User: How can a small helical binder grip a surface where exposed hydrocarbon side chains sit among acidic ones? The target is a carrier domain-containing protein from Fastidiosipila sanguinis.

Target: MRMKNKTNKTDSDFSFADIIDIVKKSIAKVSHLKYDDISLEDNLTEKLELDSLSLIELVVDLESFFDLRIAEEDLDDVQTVEDACELIESKLRN

Starting binder: SPEERPERLRRVIKREKQEIRRKIKRIFRIIEAAGRRLDRKAFRVLLEAVRALRLEPNEANLERIRQAKRDLEALLAELEAELREVEARQGAQ

Co-folded model of the target and the binder:
């Protein structure tokens, strides 16, 4: 039986492990990459080779899932998968 | 007629979103052709356009979708002018 993570949790109950899982799934969705080939330390544009459109689609996908807003300025210090996860965690706590 | 208004609204929004998708594709083709990087303004315009594609087709969202399309049109016009300038310089050499 497949778990429905979106329906089983409130927005405020996402653990960091939950955030990692969802961010990796979203990267896989907007790219040719497989979930299992995505590591926290991977650089989004260099190692994972996401182009600008894929990055934009990733941002919007994460905004929709987590019900939050990500401004362009928020991305200034986001280079790795882990940086993206930390940004999401920060937005959820505020 | 009042019965047709919600259906007409959905068709209008569908058409607007199709135009947004086509303009996004064209913008990225120009960026690739010109070797240009996205500046912050262009990134912001494209981000709002992709957000607009996800909006529910209702009256409250129509103006936001149309504004996103207008901003894309302005960006596209800027990029087309830049491409013509690049091509003119290359042809002069």
């Amino acid at each position: 039986m497949r778990m429905k993570n979106k329906t089983n949790k409130t927005d405020s109950d996402f653990s960091f492990a939950d955030i990692i899982d969802i961010v990796k799934k979203s990267i896989a969705k907007v790219s040719h990459l497989k979930y299992d080939d995505i590591s926290l330390e991977d650089n989004l544009t260099e190692k994972l080779e996401l182009d600008s459109l894929s990055l934009i689609e990733l941002v919007v996908d994460l905004e929709s899932f987590f019900d939050l807003r990500i401004a362009e300025e928020d991305l200034d210090d986001v280079q790795t998968v882990e940086d993206a996860c930390e940004l999401i965690e920060s937005k959820l706590r505020n | 007629s009042p019965e047709e208004r919600p259906e007409r609204l959905r068709r209008v929004i569908k058409r607007e979103k199709q135009e947004i998708r086509r303009k996004i594709k064209r913008i990225f083709r120009i960026i690739e052709a010109a070797g240009r990087r996205l500046d912050r303004k262009a990134f912001r315009v494209l981000l709002e356009a992709v957000r607009a594609l996800r909006l529910e087709p209702n009256e409250a969202n129509l103006e936001r979708i149309r504004q996103a399309k207008r901003d894309l049109e302005a960006l596209l016009a800027e990029l087309e002018a830049e491409l013509r300038e690049v091509e003119a310089r290359q042809g002069a050499q």

Advisor: It must cover greasy groups without stranding charged ones. Every structure and binding verdict here comes from computation, not experiment. Edits are to the binder, each round compared with the baseline, the best design so far.

User: With leucine 38 to glutamine and arginine 44 to histidine, would binding strengthen?

Advisor: No, it is predicted to weaken. His44 trades a salt bridge with target Glu73 for a hydrogen bond to Glu72, while loop position 38 stays peripheral. The lost charge pairing may matter.

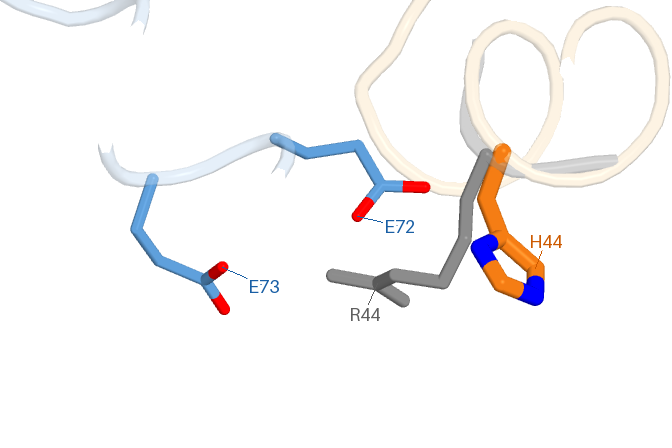
Arginine 44 to histidine near target Glu72 and Glu73, with the old side chain gray, the new orange and target residues blue. Dashes in these pictures mark polar contacts in a single prediction; the text goes by what most predictions agree on, which may be fewer bonds.

User: Would you expect arginine 40 to lysine with leucine 47 to lysine to destabilise the complex?

Advisor: No, it is likely stabilised, and this becomes the baseline. On helix 2, Leu47 touched target Val59; Lys47 lies against Val60, pairs with Glu63 and hydrogen-bonds to Ile70's backbone. That plausibly outweighs position 40's lost salt bridges to target Glu72 and Asp76, though neither edit is isolated.

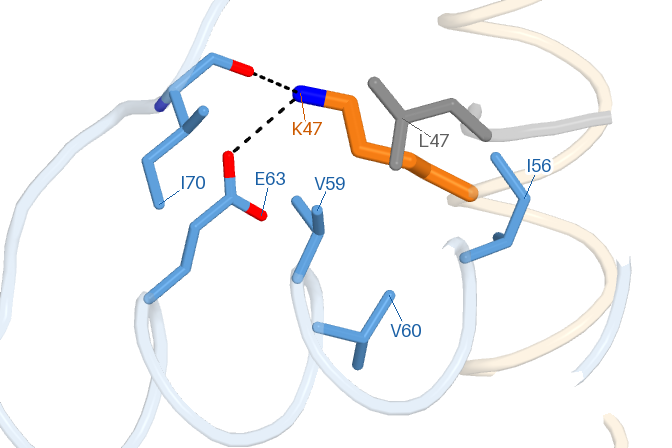
Leucine 47 to lysine near target Val59, Val60, Glu63 and Ile70.

User: What is the net effect of phenylalanine 43 to histidine plus arginine 51 to alanine?

Advisor: A large predicted loss. Phe43 spans target Ile56, Val59, Ala71, Glu72 and Leu75; the more polar histidine keeps only Glu72. Ala51 also forfeits a salt bridge to target Glu63.

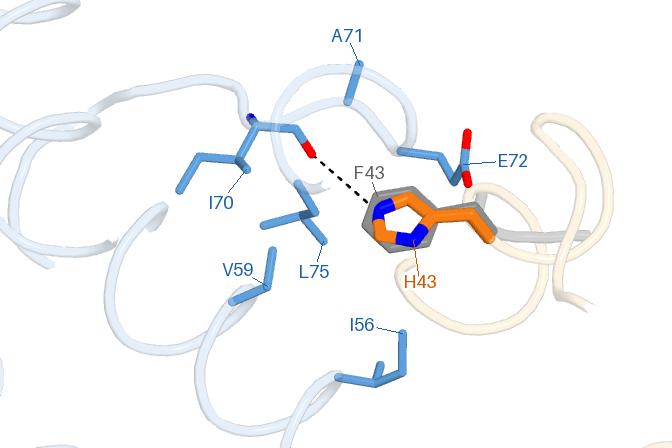
Phenylalanine 43 to histidine near target Ile56, Val59, Glu72 and Leu75.

User: Is glutamine 18 to glutamate with isoleucine 24 to leucine a gain, a loss or neutral?

Advisor: A predicted gain, and both carry forward. On helix 1, position 18 makes no lasting contact either way, and Leu24 touches target Leu53 less than isoleucine did. The contacts leave this unexplained.

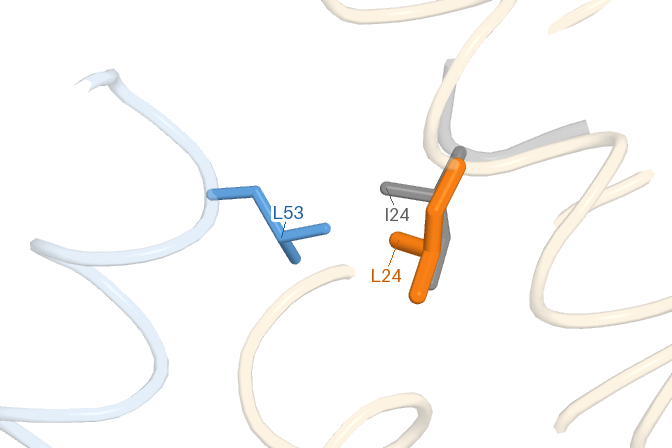
Isoleucine 24 to leucine beside target Leu53.

User: True or false: phenylalanine 28 to aspartate costs binding.

Advisor: False; predicted binding improves, giving a new baseline. Phe28 rested against target Ser52, Leu53 and Ile56. Asp28 hydrogen-bonds to the backbone of Ser52 and Leu53, and binder Glu32 now bonds to Ser52's backbone too. A target helix begins here, so its exposed amide groups probably welcome a carboxylate, despite the target's nearby Asp51.

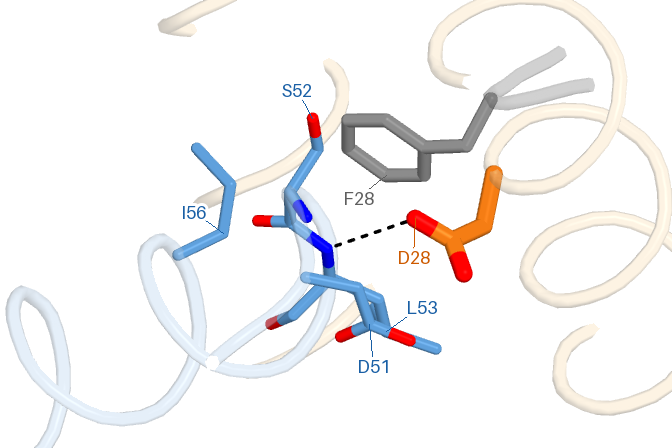
Phenylalanine 28 to aspartate near target Asp51, Ser52 and Leu53.

User: Does lysine 40 to histidine with lysine 47 to tyrosine enhance binding?

Advisor: No, modelled binding falls. Position 40 contributes little either way. Tyr47 hydrogen-bonds to target Glu63 but loses the salt bridge and the Ile70 backbone bond. The binder also shifts, breaking its Asp28 bond to target Ser52.

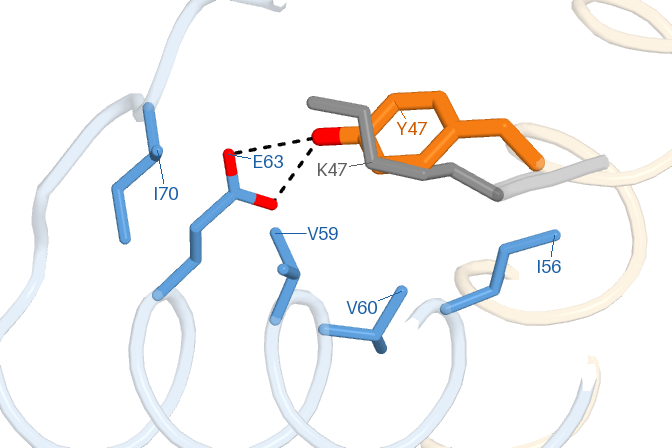
Lysine 47 to tyrosine near target Val60, Glu63 and Ile70.

User: If the binder carried aspartate 28 to tyrosine and leucine 46 to isoleucine, would it bind more strongly?

Advisor: No, far more weakly, by prediction. Ile46 preserves contact with target Ile56. Tyr28 touches target Asp51 and Ser52 but makes no backbone hydrogen bonds, the likelier cause.

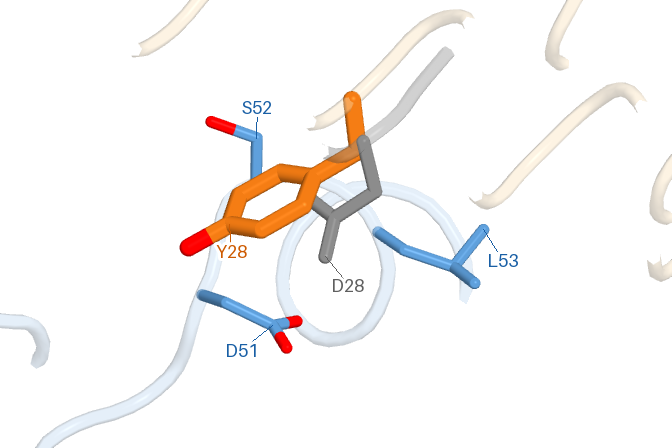
Aspartate 28 to tyrosine near target Asp51, Ser52 and Leu53.

User: Would phenylalanine 43 to methionine destabilise the complex?

Advisor: Yes, it likely does. Methionine retains only target Glu72. Although hydrophobic, its flexible chain apparently cannot cover the patch as a broad ring does.

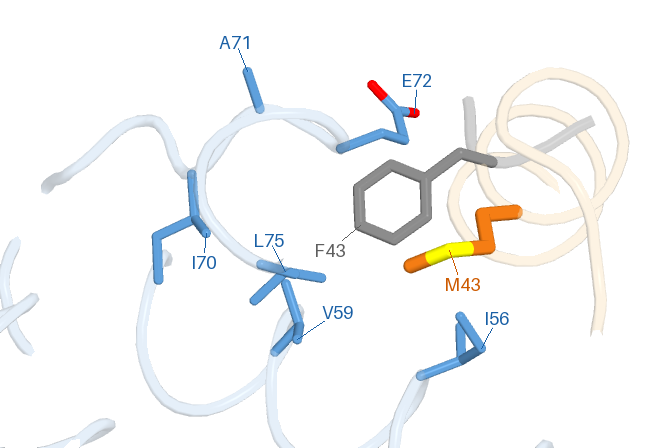
Phenylalanine 43 to methionine near target Ile56, Val59, Glu72 and Leu75.

User: What is the net effect of glutamate 32 to lysine?

Advisor: A computed loss. Lys32 gains a salt bridge with target Asp51 but surrenders glutamate's hydrogen bonds to Ser52, and binder Asp28 loses its Ser52 bond as well. Accepting hydrogen bonds seems more valuable here than complementing charge.

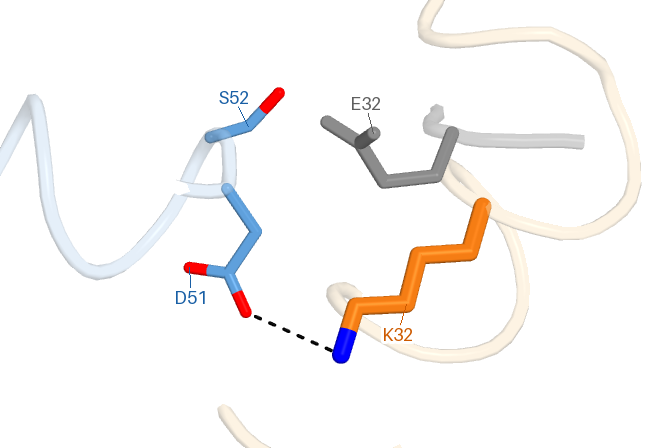
Glutamate 32 to lysine beside target Asp51 and Ser52.

User: How would you label leucine 38 to methionine with valine 50 to glutamate?

Advisor: A predicted loss. Met38 settles more firmly against target Ile56. Glu50 keeps valine's contacts with target Glu57 and Val60 but puts negative charge beside Glu57, so repulsion is plausible.

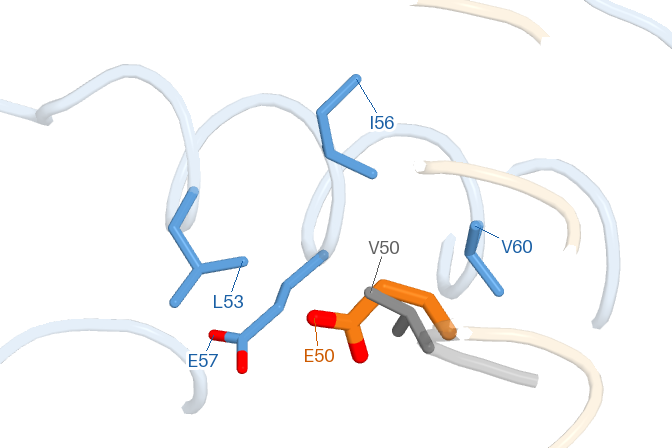
Valine 50 to glutamate near target Glu57 and Val60.

User: True or false: phenylalanine 43 to leucine sacrifices some binding.

Advisor: True, in the prediction. Leucine holds target Ile56 and Glu72 but misses Val59, Ala71 and Leu75, suggesting it is too small.

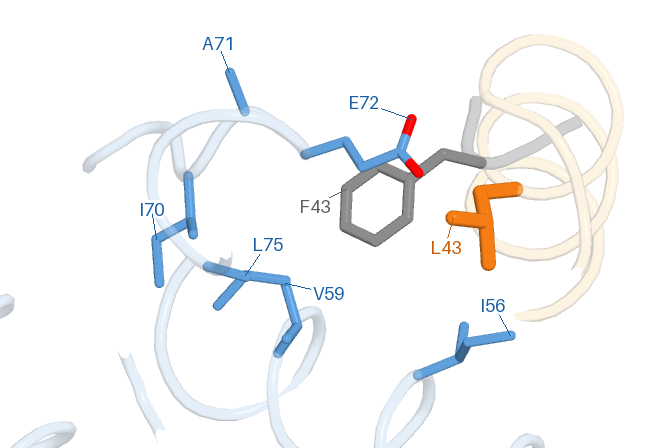
Phenylalanine 43 to leucine near target Ile56, Val59, Glu72 and Leu75.

User: Does lysine 47 to arginine enhance binding?

Advisor: No, predicted binding drops sharply. Arginine keeps lysine's contacts but approaches the target's positively charged Arg69, while binder Asp28 and Glu32 lose their bonds to target Ser52. Repulsion and extra bulk may unsettle the fit.

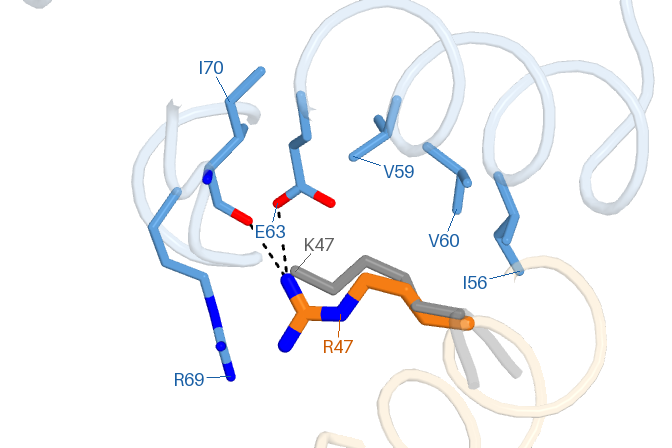
Lysine 47 to arginine near target Glu63, Arg69 and Ile70.

User: Would leucine 24 to phenylalanine with glutamate 32 to lysine strengthen binding?

Advisor: No, it is expected to weaken greatly. Phe24 reaches beyond target Leu53 to Ile56, but Lys32 abandons target Ser52 and binder Asp28 loses Leu53. This fares worse than Lys32 alone, so the ring may crowd the helix end.

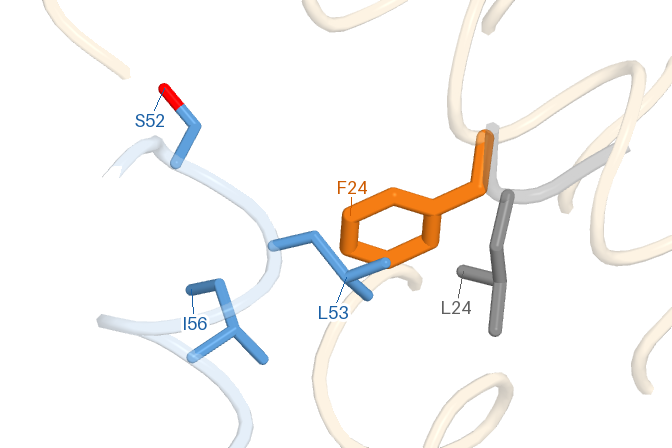
Leucine 24 to phenylalanine near target Leu53 and Ile56.

User: Would you expect aspartate 28 to leucine with arginine 51 to glutamine to destabilise the complex?

Advisor: Yes, severely, in the model. Leu28 touches target Ser52 and Leu53, but its side chain cannot hydrogen-bond. Gln51 keeps target Val60 yet loses the Glu63 salt bridge. Either could contribute.

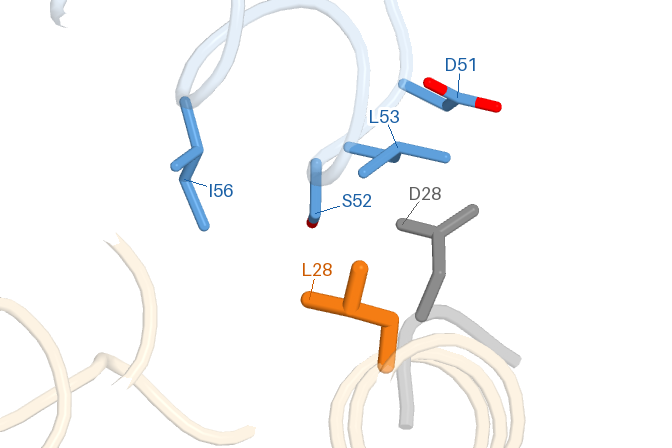
Aspartate 28 to leucine near target Ser52 and Leu53.

User: What is the net result of phenylalanine 43 to threonine plus valine 50 to isoleucine?

Advisor: A predicted loss. Ile50 adds contact with target Ile56, but little Thr43 merely grazes target Glu72, and binder Asp28's backbone bonds vanish. Losing the ring probably dominates.

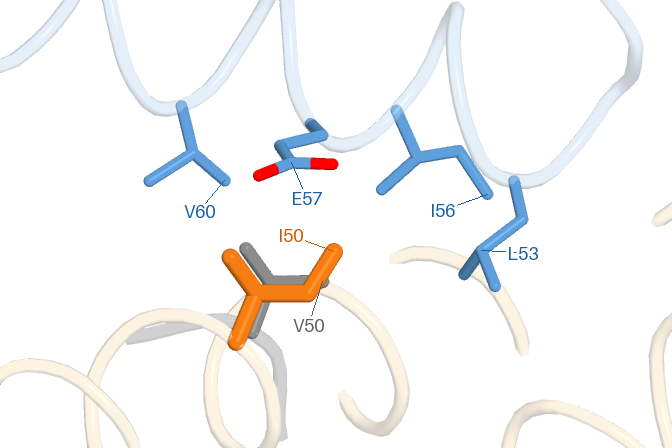
Valine 50 to isoleucine near target Ile56, Glu57 and Val60.

User: Is lysine 47 to phenylalanine with arginine 51 to alanine a gain, a loss or neutral?

Advisor: A large computed loss. Phe47 lies against target Val60 and Glu63 without bonding to Ile70, and Ala51 scarcely reaches Val60. Both salt bridges to Glu63 disappear, probably leaving that acid poorly compensated.

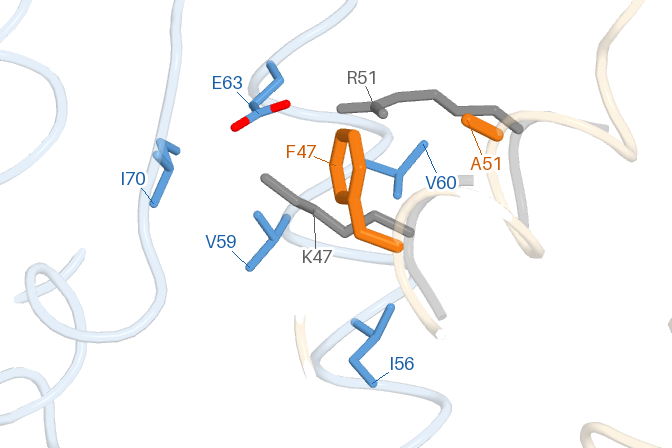
Lysine 47 to phenylalanine and arginine 51 to alanine near target Val60, Glu63 and Ile70.

User: Which design is best overall?

Advisor: The round five baseline, carrying Glu18, Leu24, Asp28, Lys40 and Lys47. It is predicted to bind far better than the start, with a confidently modelled interface.

Final binder: SPEERPERLRRVIKREKEEIRRKLKRIDRIIEAAGRRLDKKAFRVLKEAVRALRLEPNEANLERIRQAKRDLEALLAELEAELREVEARQGAQ

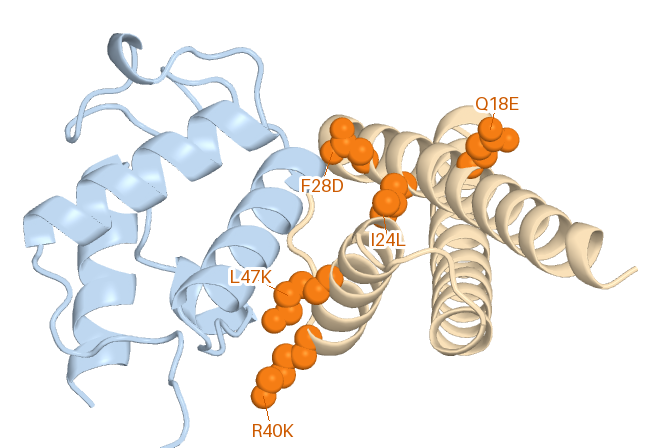
The final complex, target pale blue and binder pale orange, with side chains that differ from the start as orange spheres.

User: What does this target want from a binder?

Advisor: The predictions favor hydrogen-bond acceptors, Asp28 and Glu32, at the target's Ser52–Leu53 helix start, and Phe43's ring across target Ile56, Val59 and Leu75. They favor Lys47 reaching target Glu63 and the Ile70 backbone, supported by Arg51, although position 51 changes only alongside other edits. Binder Leu24, Leu46 and Val50 supply hydrophobic contact, while Arg37 and Arg54 pair with target Asp76 and Asp61.

They disfavor hydrophobic residues at binder position 28, lysine at 32, smaller or more flexible side chains at 43 and arginine at 47. On evidence from paired edits, they also disfavor rings at 24 or 47 and an acid at 50.